# Single substitutions in a minibinder against a CheX-like domain

The starting design was a 66-residue minibinder that lay with two helices against its target, a chemotaxis phosphatase CheX-like domain-containing protein from Nitrospinota. All structures and effects on binding described here were computed predictions, and none was measured.

Target sequence: MQFLESEIQKYNKLVWSTLLGFDIEPESGTYNFSSEDTVTGSVQVTGKWNGVISLYLPSALVARITETMFSLNSGDSSPETKKDAIGELINMIGGNIKSMLPQPSSLSTPIFSMEGQSQQFPYTKRVTECKFVCNGNPFMLSLYEQTKDPNEK

Starting design: MRRQRRYRRRFRRRLRRRLPKLPQLLERLERSGSSSDAEAEEEADEQRQFVASQIDNIQRRLRELQ

Computed backbone of the complex, before any changes:
Amino acid sequence: MQFLESEIQKYNKLVWSTLLGFDIEPESGTYNFSSEDTVTGSVQVTGKWNGVISLYLPSALVARITETMFSLNSGDSSPETKKDAIGELINMIGGNIKSMLPQPSSLSTPIFSMEGQSQQFPYTKRVTECKFVCNGNPFMLSLYEQTKDPNEK
Amino acid sequence: MRRQRRYRRRFRRRLRRRLPKLPQLLERLERSGSSSDAEAEEEADEQRQFVASQIDNIQRRLRELQ
Repeated sequence: MQFLESEIQKYNKLVWSTLLGFDIEPESGTYNFSSEDTVTGSVQVTGKWNGVISLYLPSALVARITETMFSLNSGDSSPETKKDAIGELINMIGGNIKSMLPQPSSLSTPIFSMEGQSQQFPYTKRVTECKFVCNGNPFMLSLYEQTKDPNEK
Repeated sequence: MRRQRRYRRRFRRRLRRRLPKLPQLLERLERSGSSSDAEAEEEADEQRQFVASQIDNIQRRLRELQ
């Protein structure tokens, strides 16, 4: 069982329904995300626990999230507006996950990678990968734990 | 800048509209709790604590968006 897996599977549904009114369900398939169709939002966690929370979303779902969050017509979102929407989503998800981590811990501002870009998290290991489906769109949330301070032995 | 401020107001309004659903859910969880199964009661406690945490998160974000 992965770190915080059952908590995330159980409670992320509430975050999505509360913020967006979207229903999500856990998925255990072998879906792979390509950078060409994937938008990534991530936040660093620092303090008693150190690592990264990363959210991977297909482009179609990002558009729907953005339109819903800001009450836009279909097709009315720009990359800037999409980053704003994903930022609010990952801030809320990140605050939720932070409440389950050893305290004190702090979240950074979000970092974004749009389609065709990727993010790397050096000196971490992935400790959690939770897959979900929202209205036929698979998405994923991952936690990376910092392995060791690169300057420590 | 003008577009970013408009989107902040829309998001703030959305949060205010959806926030009351969480206290209502918490009240239902408090009323529907069962003491007949210790495992079920522990899970209900976790859910109540999680809902309370989400209320706090949204209230904090609303203060930040003012």

On the binder's first helix, Y7 and F11 rested near target F70, while R10, R14 and R18 hydrogen-bonded to the target backbone and L22 lay against target L14 and T18. On the second helix, F50, V51 and I58 met a largely nonpolar surface including target Y11, L14, V15 and M92. Salt bridges joined binder E43 and E46 to target K10, and binder R61 to target E88. Each substitution below was made in the binder, on the best design so far.

## L15S

L15, in the first helix, only grazed target L19. Relative to the starting design, L15S weakened the predicted association with the target. The variant had no reliable pose. Serine is small, polar and a poor helix former, so it may have removed support that leucine gave to the binder's own structure. The substitution was dropped.

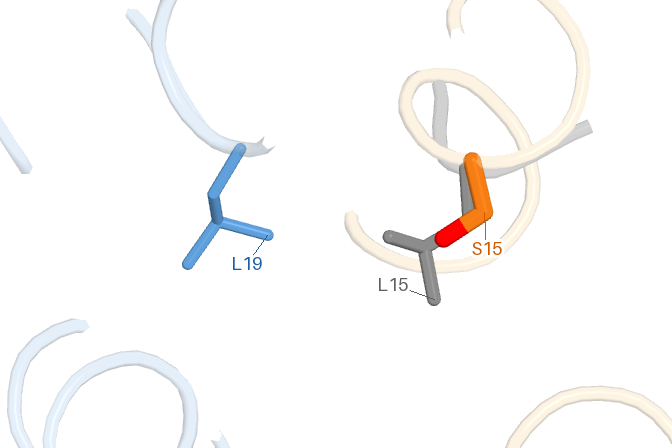
L15S overlaid on the earlier pose near target L19, with the old side chain in gray, the new one in orange and target residues in blue. Throughout, dashed lines are the polar contacts of just the one model drawn; the text goes by what most predictions agree on, which may be fewer bonds.

## L65K

L65, near the end of the second helix, made no lasting contact with the target. Under L65K, the modelled interface became weaker. The binder could not be placed with confidence, and no lost target contact accounted for this. Leucine was retained.

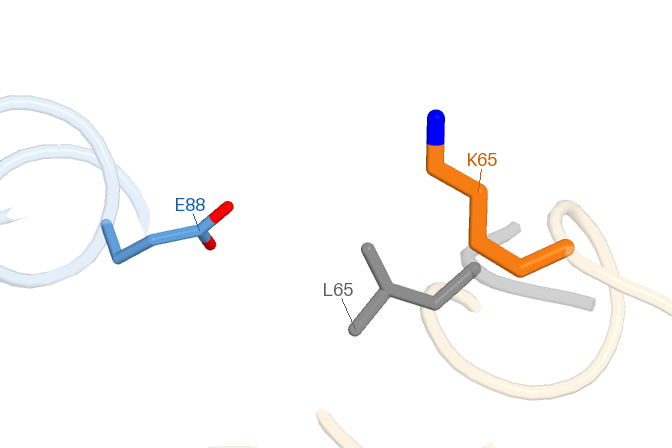
L65K overlaid on the earlier pose, with target E88.

## Q54R

Q54, in the second helix, lightly touched target L14, V15, M92 and N96. Introducing Q54R decreased the binder's predicted affinity for the target and left its position uncertain. A longer, charged side chain was probably hard to accommodate over this mostly nonpolar patch, and glutamine stayed.

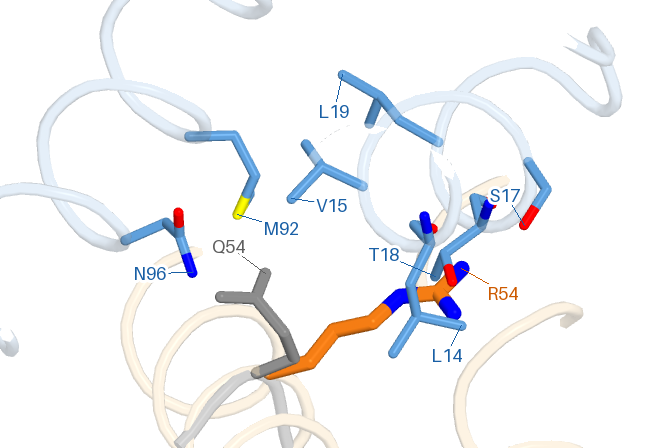
Q54R overlaid on the earlier pose, with target L14, V15, S17, T18, L19, M92 and N96.

## L15M

This design replaced L15, with its marginal contact to target L19, by methionine. Judged against the starting design, still the best so far, L15M conferred diminished binding in the prediction. No dependable pose emerged. Since methionine is nonpolar and suits helices, those properties alone seemed insufficient, and leucine's branched shape may have mattered. The substitution was not kept.

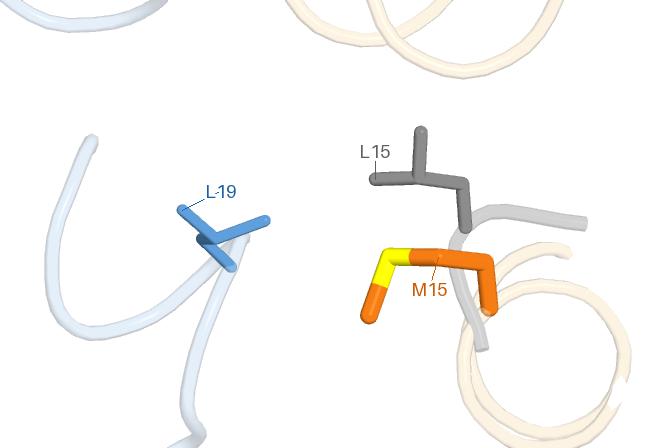
L15M, shown with target L19.

## L22A

L22, in the first helix, rested against target L14 and T18. Relative to the starting design, L22A weakened the computed association, and the binder's placement was unresolved. Alanine likely offered too little nonpolar surface to cover these residues, so leucine remained.

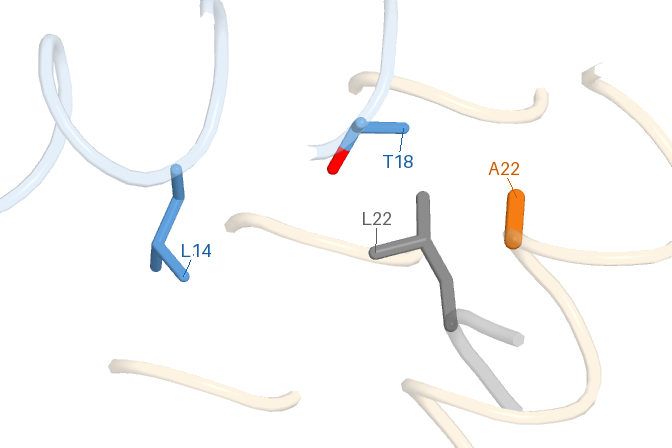
L22A, shown with target L14 and T18.

## R61H

R61, in the second helix, formed a salt bridge with target E88. Under R61H, the interface was predicted to be weaker, and no trustworthy pose was obtained. Histidine is shorter than arginine and mostly uncharged at neutral pH, so it probably could not maintain the ion pair. Arginine was retained.

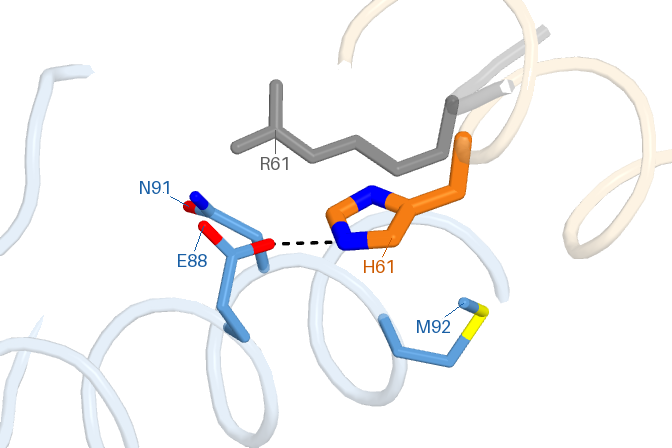
R61H, shown with target E88, N91 and M92.

## R3A

R3, at the start of the first helix, had no persistent target contact. Introducing R3A decreased the expected affinity for the target. The variant lacked a well-defined pose, and the contacts offered no explanation. The starting design remained the best so far.

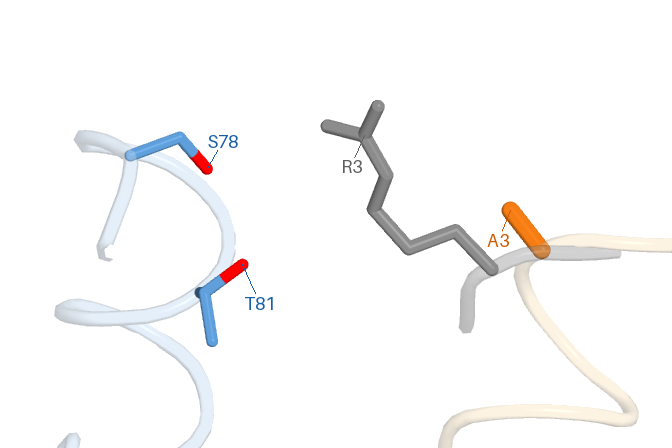
R3A, shown with target S78 and T81.

## Y7R

Y7, in the first helix, lay against target F70, L72 and T81. Judged against the starting design, Y7R conferred improved predicted binding.

R7 no longer touched target L72, but it still met F70 and T81, and it added a hydrogen bond to T81 and a salt bridge with D84. Arginine probably suited this mixed surface because its aliphatic stem could cover the nonpolar part while its charged tip reached the aspartate. Elsewhere, binder R18 settled against target T18, and binder F50 exchanged contacts with target L14 and N96 for contacts with E7 and K10. Y7R was carried forward.

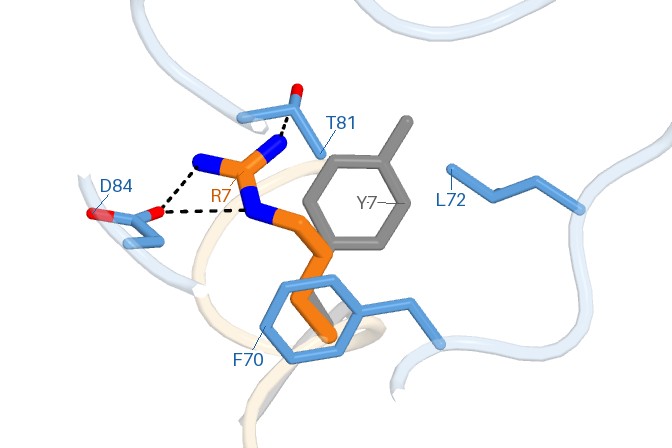
Y7R, shown with target F70, L72, T81 and D84.

## R61Q

In the Y7R design, R61 still paired with target E88. Relative to the best design so far, R61Q greatly weakened the predicted association and gave no reliable pose. Glutamine can donate hydrogen bonds but carries no charge. Together with R61H, this suggested that the position needed arginine's positive charge, its reach, or both. The substitution was discarded.

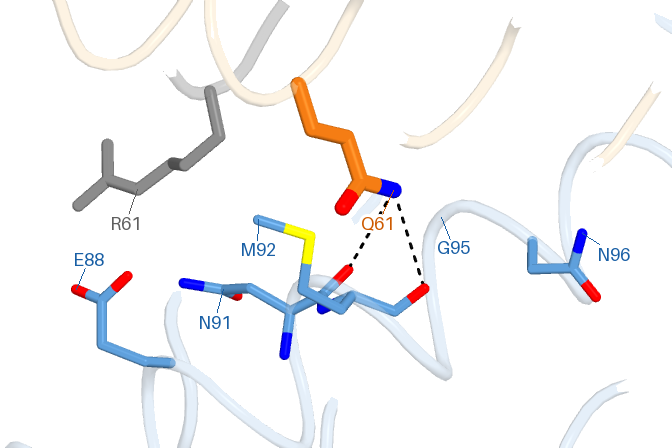
R61Q, shown with target E88, N91, M92, G95 and N96.

## L22N

At this stage L22 rested on target T18. Under L22N, the modelled interface became much weaker, and the binder's position was uncertain. Asparagine is polar and unfavorable in helices. Like alanine, it lacks leucine's nonpolar bulk, which was the simplest explanation for both results. Leucine again stayed.

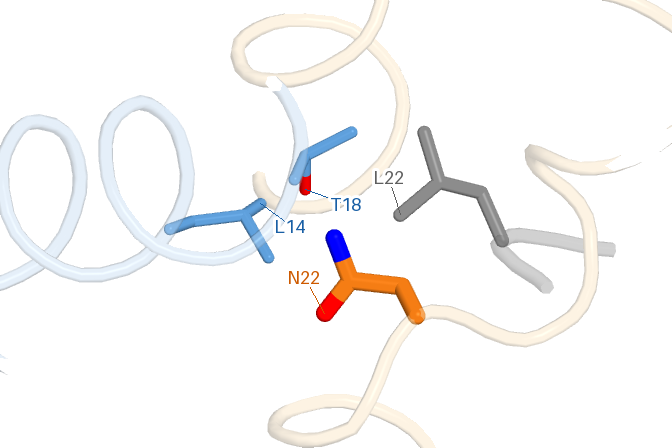
L22N overlaid on the earlier pose, with target L14 and T18.

## R18I

R18, in the first helix, hydrogen-bonded to the backbone of target S17 and T18 and also lay against T18. Introducing R18I sharply decreased the predicted affinity, with no convincing placement of the binder. Isoleucine has no side-chain donor, so it presumably left those backbone groups without their partner. Arginine was kept.

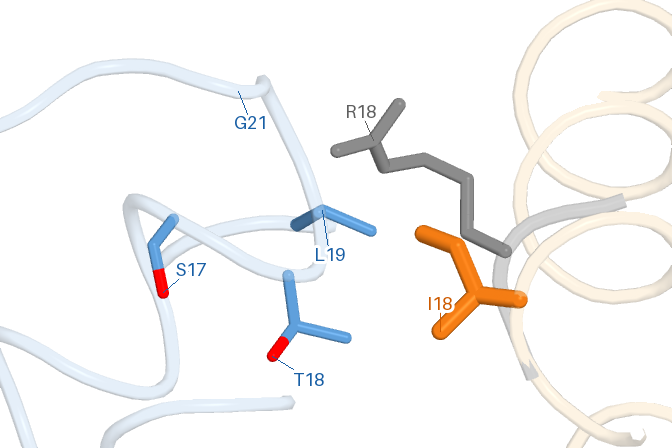
R18I overlaid on the earlier pose, with target S17, T18, L19 and G21.

## F11R

F11, in the first helix, sat among target L19, M69, F70 and E88. Judged against the best design so far, F11R conferred greatly diminished binding in the prediction, and no dependable pose was found. Although target E88 offered a possible charge partner, the site was mainly hydrophobic. Losing the ring and burying a charge there probably cost more than an ion pair could return. Phenylalanine remained.

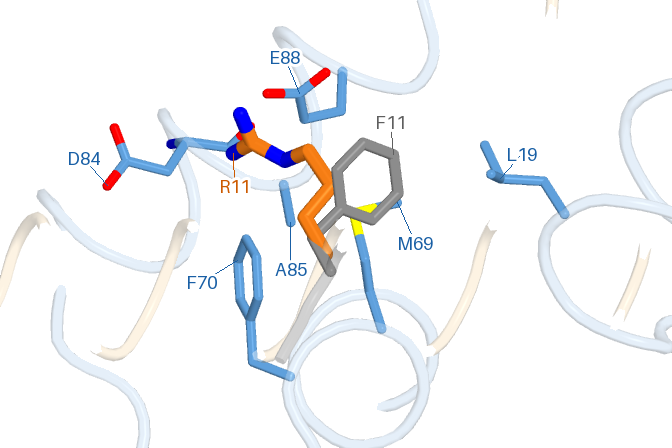
F11R overlaid on the earlier pose, with target L19, M69, F70, D84, A85 and E88.

## L15Y

L15 still only brushed target L19 when it was replaced by tyrosine. Relative to the best design so far, L15Y greatly weakened the computed association and left the pose unresolved. Smaller, similarly sized and larger replacements had now all fared worse than leucine. Its slight target contact did not explain this, though a close fit within the binder might have. The substitution was dropped.

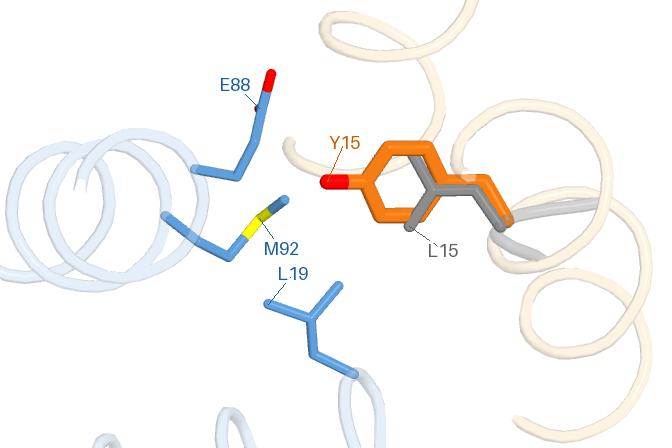
L15Y overlaid on the earlier pose, with target L19, E88 and M92.

## R14H

R14, in the first helix, hydrogen-bonded to the backbone of target L19 and L20 and lay against L20 and M69. Under R14H, the predicted interface became much stronger.

H14 kept the bond to the target L19 backbone and the contact with M69, and it touched T68 in place of L20. Binder R10 gained a hydrogen bond to the backbone of target S71, while binder R18 met target L19 and binder F50 regained target L14. The hydrogen bond from binder R7 to target T81 was lost, as was the packing of binder F11 on target L19 and of binder R18 on target T18.

The compact ring may have fitted this spot better while preserving a backbone bond, and it may also have eased repulsion along an arginine-rich helix. The mixed gains and losses did not by themselves explain so large an effect. R14H was carried forward with Y7R.

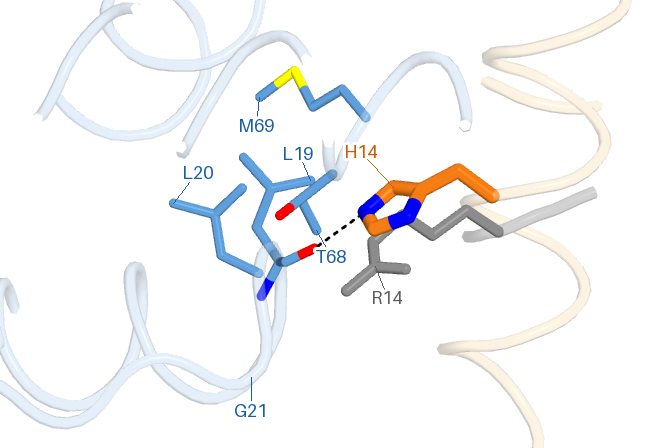
R14H, shown with target L19, L20, G21, T68 and M69.

## I58F

I58, in the second helix, had begun against target M92 but by now only skimmed target T18. Introducing I58F increased the predicted affinity over that of the best design so far.

F58 packed against target T18, L19 and M92, and binder F11 recovered its contact with target L19. The larger ring probably filled nonpolar space that isoleucine had left open. The gain came even though binder E46 now lay near the similarly charged target E7. I58F joined the two retained substitutions.

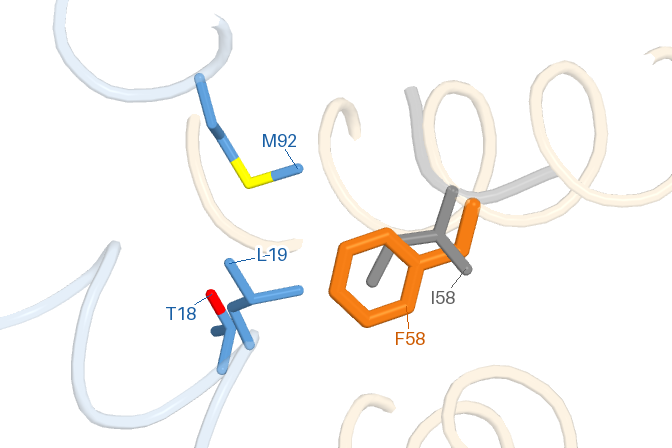
I58F, shown with target T18, L19 and M92.

## R60V

R60, in the second helix, made no sustained contact with the target. Judged against the best design so far, R60V conferred essentially no change in predicted binding. V60 likewise stayed clear of the target, consistent with a position outside the interface. The substitution was not adopted.

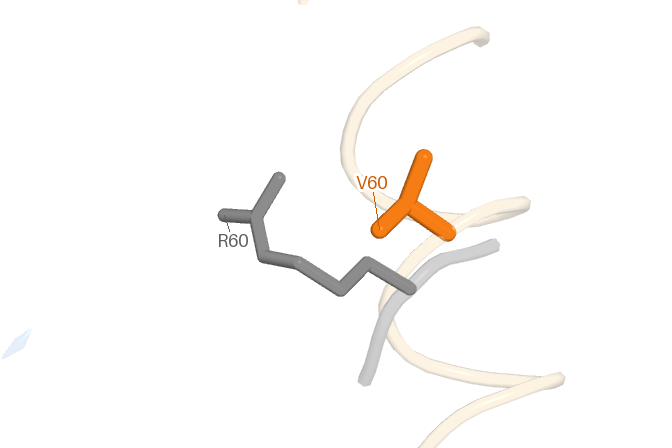
R60V, with no target residue close enough to be drawn.

## The final design

The best design overall was Y7R+R14H+I58F. Its predicted binding was far better than that of the starting design, and its interface was modelled with confidence. In this complex, binder H14 also hydrogen-bonded to the backbone of target T68, binder R17 to target S71, and binder Q54 to target T18.

Final design: MRRQRRRRRRFRRHLRRRLPKLPQLLERLERSGSSSDAEAEEEADEQRQFVASQIDNFQRRLRELQ

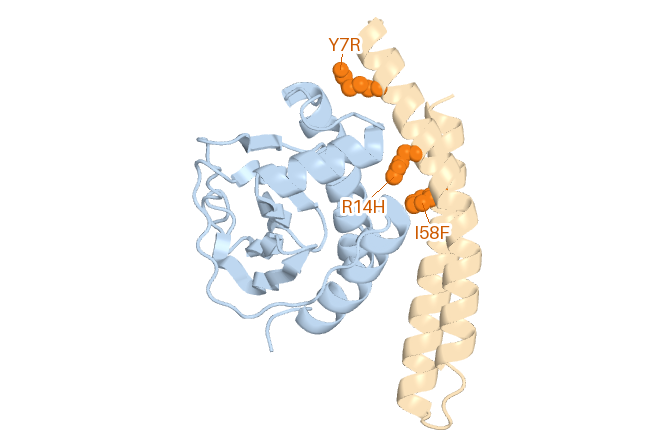
The whole final complex, with the target in pale blue, the binder in pale orange and the side chains that differ from the start as orange spheres.

## What the target wants from a binder

The predictions favored aromatic side chains at binder positions 11 and 58, covering the hydrophobic surface formed by target L19, M69, F70 and M92, with leucine at position 22 against target T18. Around this core, they favored arginine at positions 7 and 61, paired with target D84 and E88. Where the target offered backbone groups, they favored hydrogen-bonding side chains: a compact histidine at position 14 and arginine at position 18. Binder R10, F50 and the E46 salt bridge to target K10 also formed part of the interface, but were never varied.

The predictions disfavored arginine at positions 11 and 54, small or polar residues at 22, a nonpolar residue at 18 and loss of the charge at 61. They also argued against assuming that a residue with little target contact was free to change: position 60 tolerated valine, but every replacement tried at binder R3, L15 and L65 reduced predicted binding.